Mutating a minibinder against a DNA repair methyltransferase

How can a small helical protein cover a surface where nonpolar side chains lie among amides, histidines and positive charges? It must shield the greasy parts from water while leaving the polar groups with partners. The target here is methylated-DNA--[protein]-cysteine S-methyltransferase from Pseudomonadota, and the binder has 64 residues. All structures are predicted, and every binding verdict is computed from their interfaces rather than measured.

Target: MKNSVPTVYFEGPFCNLKIIQKNNTLHYIDFVSQSDALQTTHDQLLKETLKQIRQYLKNADFPFDLPISPQGTEFQHRVWAALQKIPVGKVKTYGELAKELHSSPRAIGNACRRNPIPLIIPCHRVISAQGIGGFAGQTQGSRITIKQQLLHHEGVNPLY

Starting binder: MKKIEFFSPEERLRYLRGWANFLYLESKGVENNPSMKKLLAKFNPEDREDYLKIFRKIKKRAAQ

The two are predicted to dock like this:
Amino acid sequence: MKNSVPTVYFEGPFCNLKIIQKNNTLHYIDFVSQSDALQTTHDQLLKETLKQIRQYLKNADFPFDLPISPQGTEFQHRVWAALQKIPVGKVKTYGELAKELHSSPRAIGNACRRNPIPLIIPCHRVISAQGIGGFAGQTQGSRITIKQQLLHHEGVNPLY
Amino acid sequence: MKKIEFFSPEERLRYLRGWANFLYLESKGVENNPSMKKLLAKFNPEDREDYLKIFRKIKKRAAQ
Repeated sequence: MKNSVPTVYFEGPFCNLKIIQKNNTLHYIDFVSQSDALQTTHDQLLKETLKQIRQYLKNADFPFDLPISPQGTEFQHRVWAALQKIPVGKVKTYGELAKELHSSPRAIGNACRRNPIPLIIPCHRVISAQGIGGFAGQTQGSRITIKQQLLHHEGVNPLY
Repeated sequence: MKKIEFFSPEERLRYLRGWANFLYLESKGVENNPSMKKLLAKFNPEDREDYLKIFRKIKKRAAQ
């Protein structure tokens, strides 16, 4: 803990987060199991990140304004930039994004799966034409439940 | 406009408890705050009633 990059944990109403900053930008967010790890930090960016996450949880319309530095290919960056344009309460299908980016739904899905900063880069707002789709590297399991709850919070029922 | 639907009773209970605990701490126990109003608007009547029971139980326990 002491010798790692600045890291903080957050226990939310339906998910727990591990948040890592690097070079004064958000680098990585992961959904983790319940933990008694410290939810406080001296790092100013991580403090601001926790503040904005709490504001988002109190009101889904809260616009995140945080510096991010996701690492990836040029294509991944194009996909992640397109995700950031999807407003709260709206979704797009993998096919719709594929048309916008002159790509395929599989390629879009792969880029979404590789999103290193979920929540802030809203890959949960991309769904399959037939249902909720995958999330954070899973097509089933606990992370799909988190996607559903993020969409519920944002006023979207993913079953429909 | 559309009300939240849950896949299982377990998911439902986790959702209601998680939100009740979170909003209790963030509001310092104040009922009928803007965040709670926005959340409750998404619930059907049964879920709303169960949420409020949970919230008030947390509040009562904290007062003891």

The starting binder is the initial running best. Mutations are always in the binder, and the residues they touch belong to the target.

1. Problem: G18, in helix 1, only grazes target P13, and K38, in helix 2, hydrogen-bonds to N59. Is G18→R + K38→R predicted to harm binding? Solution: No, it is likely beneficial, and becomes the running best. R18 rests against P13, while R38 lies along N59 and hydrogen-bonds to the K58 backbone, which binder S35 stops doing. Arginine's reach and hydrogen-bond donors may suit both spots, but neither mutation is tested alone.

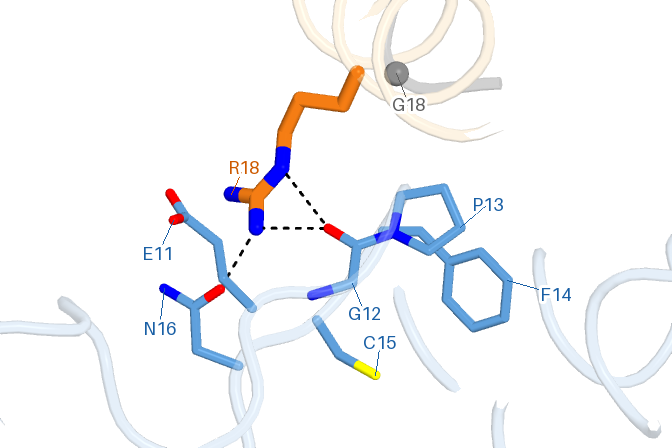
G18→R near target G12, P13 and N16, with the old side chain gray, the new one orange and target residues blue. Here and below, any dashes link polar atoms that lie close in one sampled model; only those that persist from model to model count as bonds in the text.

2. Problem: Loop residue F6 brushes target Q149, and R38 engages K58 and N59. I need predicted binding at least as good as the running best. Does F6→N + R38→E clear that bar? Solution: No, it falls far short, and no reliable bound structure emerges. Glutamate cannot donate a hydrogen bond to a backbone carbonyl, a plausible cause, though F6→N may contribute.

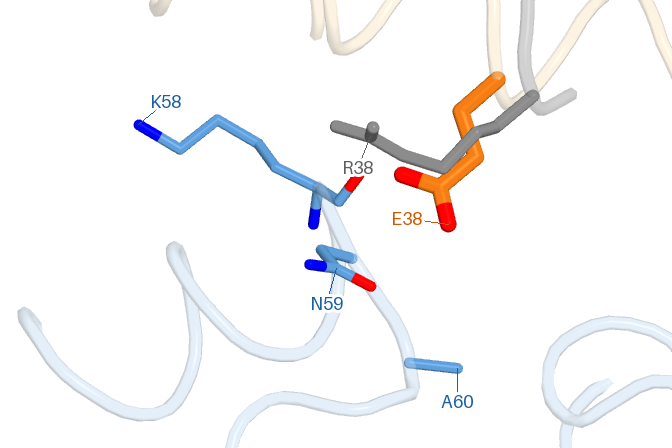
R38→E beside target K58, N59 and A60.

3. Problem: K2, in the N-terminal loop, touches target N157, while E46, in helix 3, has no steady partner. Can K2→A + E46→K be regarded as beneficial for predicted engagement? Solution: Yes, greatly, and this is the new running best. A2 nestles against L151 and H152 and pairs its backbone with that of V156. Binder M1 gains G155, and I4 gains Q148 and Q149. A small side chain probably lets the loop settle closer, although K46, still without a partner, could help indirectly.

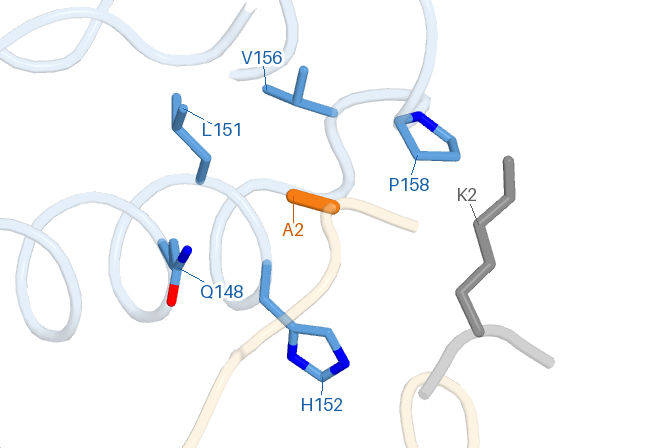
K2→A near target L151, H152 and V156, with the old binder laid onto the new pose.

4. Problem: M1 touches target G155, and K42, in helix 2, hydrogen-bonds to H152 and the H153 backbone. Does M1→F + K42→P lose predicted affinity? Solution: Yes, a great deal. F1 merely skims P158, and P42 touches H152 without those hydrogen bonds. Binder A2 loses L151 and V156, and I4 loses Q149. Proline lacks lysine's amine and may distort the helix, but the bulky F1 could also unseat the loop.

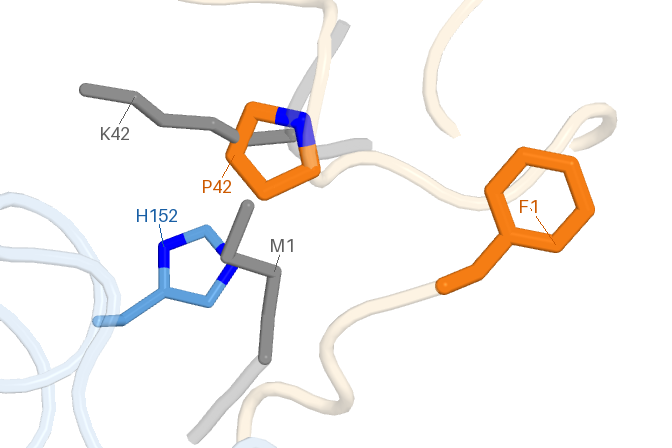
M1→F + K42→P near target H152, with the old binder laid onto the new pose.

5. Problem: Loop residue I4 lies against target Q148, Q149 and H152. What is the predicted binding outcome of I4→A? Solution: A large reduction. A4 holds no lasting contact, binder M1 loses G155, and A2 loses L151 and H152. Gains at binder S35 and K42 do not compensate. Isoleucine's branched hydrocarbon seems to anchor the loop on these polar side chains, where a methyl group is too short.

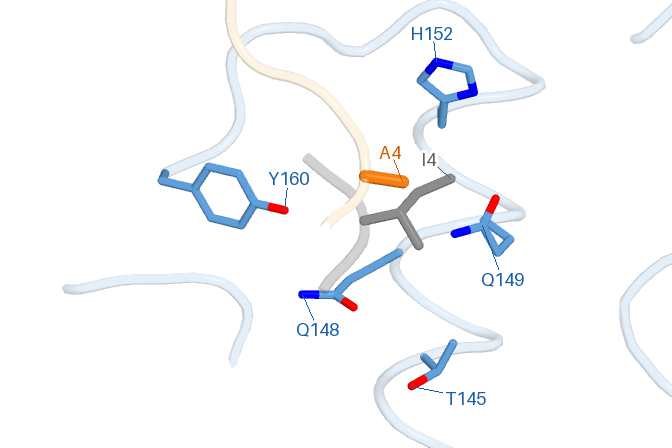
I4→A beside target Q148, Q149 and H152.

6. Problem: A2 contacts target L151, H152 and V156, and W19, in helix 1, covers P13, F14 and L57. Does A2→G + W19→Y reduce predicted affinity? Solution: Yes, sharply, and the binder cannot be placed with confidence. Glycine may loosen the loop, and tyrosine offers the nonpolar patch a smaller, more polar ring. Either could be responsible.

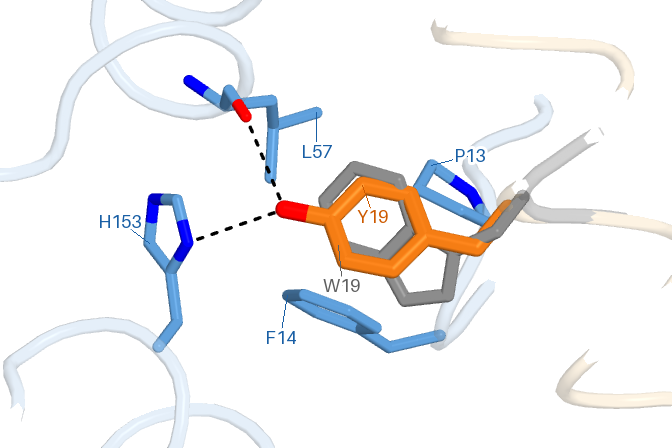
W19→Y beside target P13, F14, L57 and H153.

7. Problem: F22, in helix 1, sits on target P13, R54 and L57, and loop residue F43 touches H152. Is F22→Q + F43→M predicted to harm binding? Solution: Yes, severely, leaving the binding mode uncertain. An amide is probably a poor cover for proline and leucine, but the ring beside H152 disappears too, so the causes are entangled.

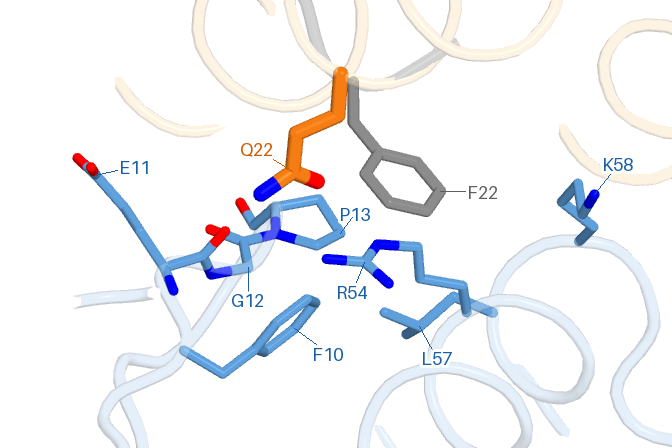
F22→Q near target P13, R54 and L57, with the mutant laid onto the earlier design's pose.

8. Problem: Y15, in helix 1, leans on target F14 and Q149. Is Y15→H expected to bind at least as well as the running best? Solution: No, it falls well below. H15 hydrogen-bonds to Q149 and H152 but leaves F14, and the binder shifts. Its F6 and F7 gain contacts while M1 and A2 lose theirs with G155, L151 and H152. The new hydrogen bonds apparently cannot make up for the larger ring and the seating it supports.

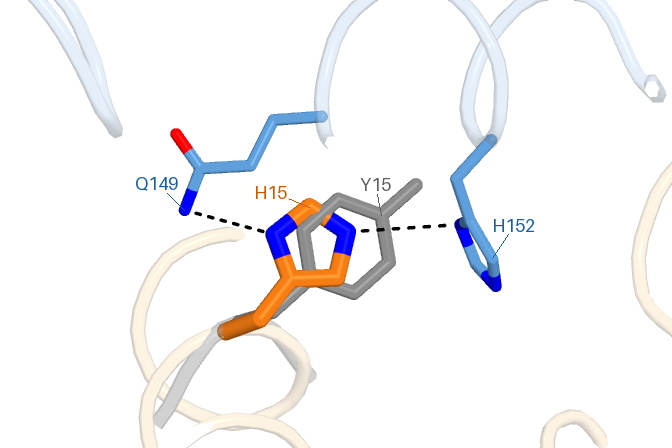
Y15→H beside target Q149 and H152, with the old binder laid onto the new pose.

9. Problem: I58, in helix 3, makes no steady target contact. Can I58→V be regarded as beneficial for predicted engagement? Solution: No, it is inconsequential, and the running best stays. V58 is also clear of the target, and the helix presumably tolerates a similar branched side chain.

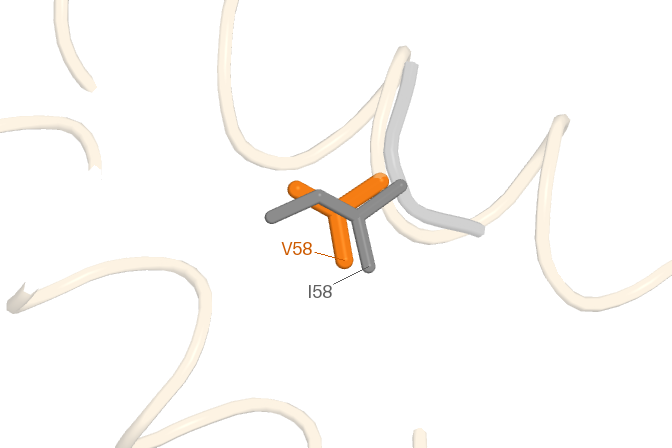
I58→V, with no target residue close enough to be drawn.

10. Problem: I4 meets target Q148, Q149 and H152, while K42 hydrogen-bonds at H152 and H153. Does I4→H + K42→L lose predicted affinity? Solution: Yes, heavily. H4 finds no stable partner, and L42 touches both histidines without hydrogen bonding. The binder moves, gaining contacts through F6 and W19 but losing some through M1 and A2. The loop's release resembles that with I4→A, suggesting that histidine is another poor anchor, though losing lysine may add to the cost.

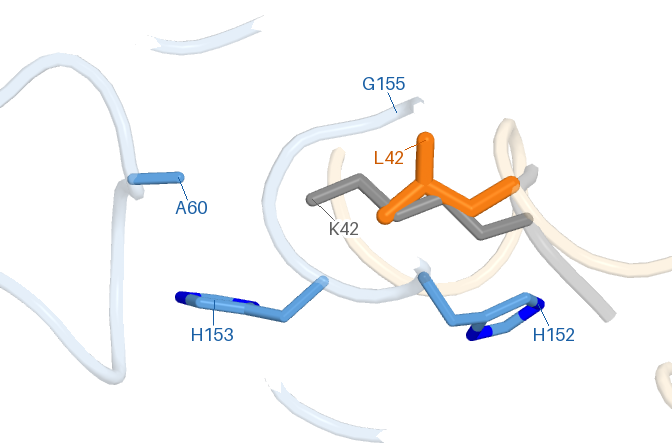
K42→L beside target H152, H153 and G155.

11. Problem: In the N-terminal loop, K3 grazes target Q148 and F6 grazes Q149. What is the predicted binding outcome of K3→F + F6→W? Solution: A steep reduction, with no dependable model of the complex. Bigger rings might crowd the loop, but such faint original contacts explain little.

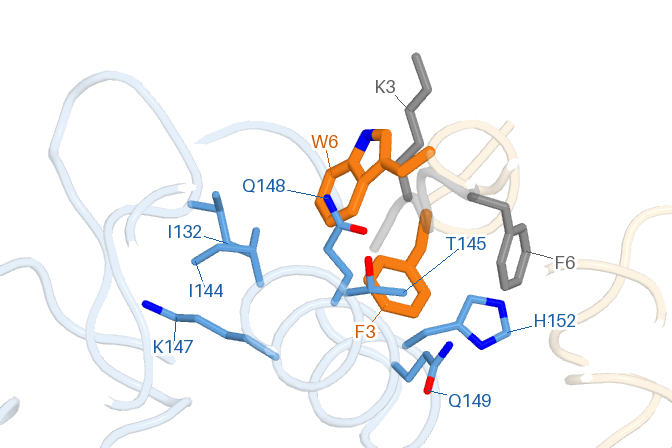
K3→F + F6→W near target T145, Q148 and Q149, with the mutant laid onto the earlier design's pose.

12. Problem: S35, in helix 2, rests against target K58. Does S35→A reduce predicted affinity? Solution: No, it raises it, and the mutant becomes the running best. A35 keeps the same contact, so contacts alone do not explain the gain. Alanine favors helices and may better suit lysine's hydrocarbon stem.

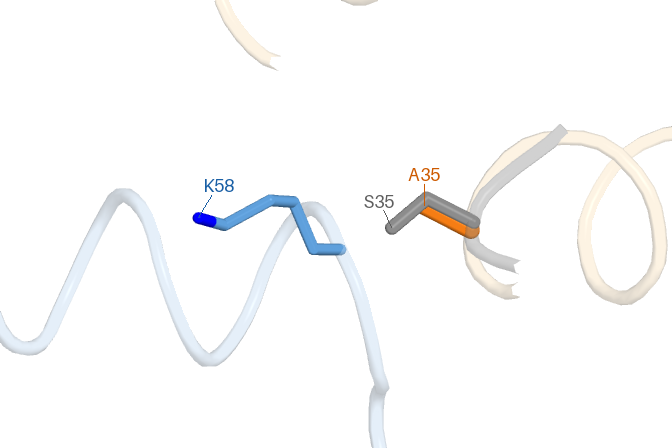
S35→A beside target K58.

13. Problem: With A35 in place, I4 still touches target Q148, Q149 and H152. Is I4→A predicted to harm binding here? Solution: Yes, it is likely harmful. A4 disengages, and binder M1 and A2 again lose contacts. New hydrogen bonds from binder Y15 to H152 and from R18 to the P13 backbone evidently do not replace the anchor.

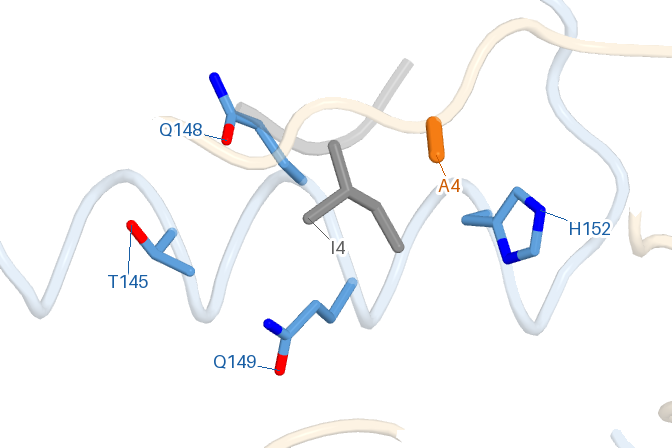
I4→A near target T145, Q148, Q149 and H152.

14. Problem: I4 has those same partners, while Y24, in helix 1, has no steady one. Is I4→A + Y24→V expected to at least match the running best? Solution: No, it misses by a wide margin. The binder shifts, A4 just brushes target Y160, and binder M1 and A2 lose contacts. V24 stays off the target. Since the drop exceeds that of I4→A alone, Y24 may support the binder's own fold.

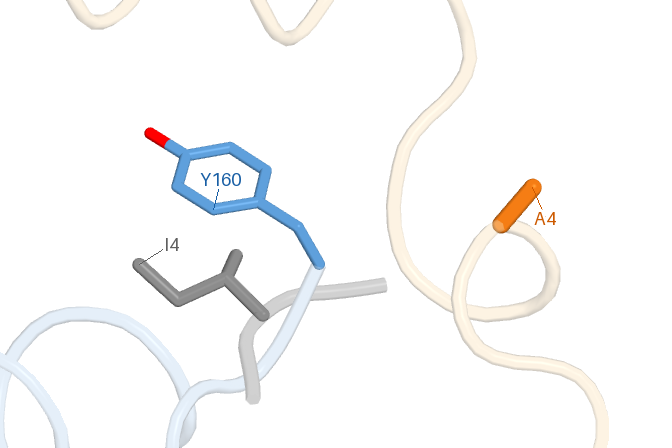
I4→A near target Y160, with the old binder laid onto the new pose.

15. Problem: I4 sits on target Q148, Q149 and H152, and R14, in helix 1, lacks a lasting partner. Can I4→A + R14→T be regarded as beneficial for predicted engagement? Solution: No, it is detrimental. Neither new residue holds the target, and the familiar losses at binder M1 and A2 recur. This resembles I4→A alone, so R14→T probably matters little.

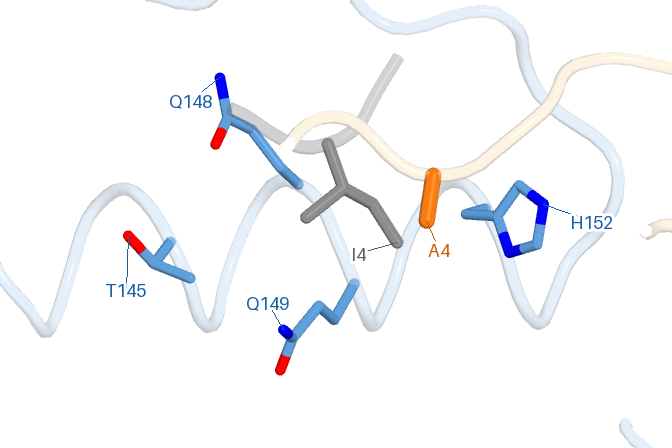
I4→A beside target T145, Q148, Q149 and H152.

16. Problem: M1 touches target G155, and W19 spans P13, F14 and L57. Does M1→R + W19→N lose predicted affinity? Solution: Yes, drastically, and no trustworthy placement is found. Asparagine likely leaves the nonpolar patch exposed. However, as with W19→Y, the N-terminal loop changes too, so the tryptophan's role is not isolated.

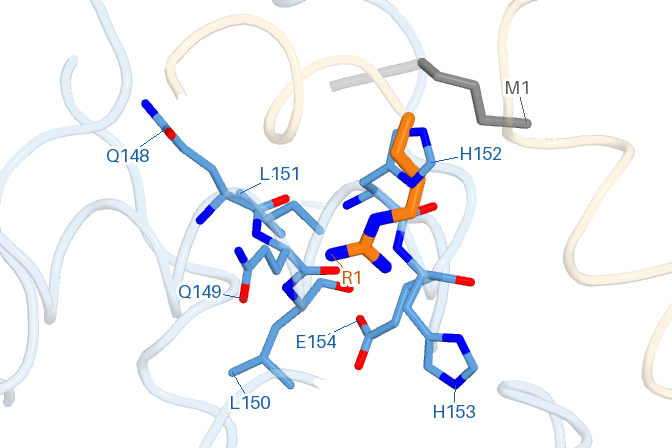
M1→R near target L151, H152 and H153, with the mutant laid onto the earlier design's pose.

17. Problem: Y15 contacts target F14 and Q149, while L40, in helix 2, has no steady contact. What is the predicted binding outcome of Y15→H + L40→M? Solution: A large reduction. H15 again trades F14 for hydrogen bonds to Q149 and H152, and M40 stays off the target. The binder shifts, with gains at F7 and W19 and losses at M1 and A2. The earlier single mutant suggests that Y15→H is enough to explain this.

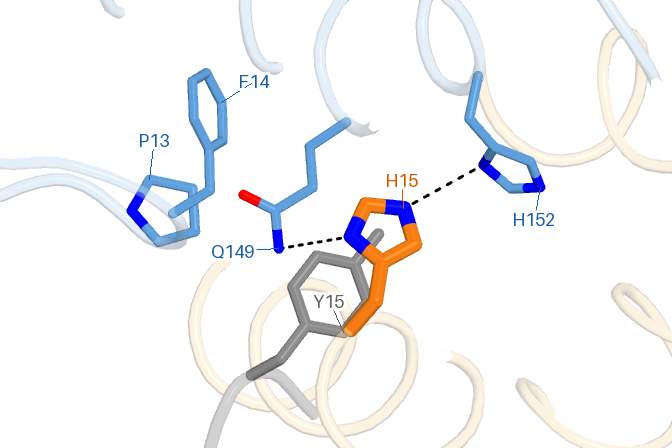
Y15→H among target P13, F14, Q149 and H152.

The overall best is mutant 12, carrying K2→A + G18→R + S35→A + K38→R + E46→K. Its modelled interface is confident, and its predicted binding is far better than that of the start.

Final binder: MAKIEFFSPEERLRYLRRWANFLYLESKGVENNPAMKRLLAKFNPKDREDYLKIFRKIKKRAAQ

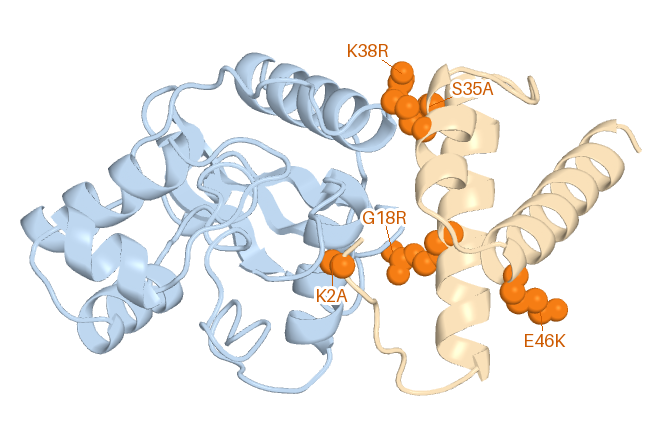
The whole final complex, with the target pale blue, the binder pale orange and side chains that differ from the start as orange spheres.

What does this target want? The predictions favor a closely seated N-terminal loop, with a small alanine at binder position 2 beside target L151, H152 and V156, and isoleucine at 4 across Q148, Q149 and H152. They also favor large aromatics at binder positions 15, 19 and 22 over the target's P13, F14 and L57. The evidence is firmest for I4 and Y15, which are mutated alone.

Around these, the favored binder has long, positively charged hydrogen-bond donors: R18 for target G12 and N16, R38 for the K58 backbone, and K42 for the H153 backbone. Binder A35 suits target K58, and E26, never varied, forms salt bridges with R54 and K58.

The predictions argue against alanine at binder position 4 and histidine at 15. On the weaker evidence of paired mutations, they also discourage histidine at 4, smaller or more polar residues at 19 and 22, an acid at 38, replacing K42 or Y24, and extra bulk in the N-terminal loop.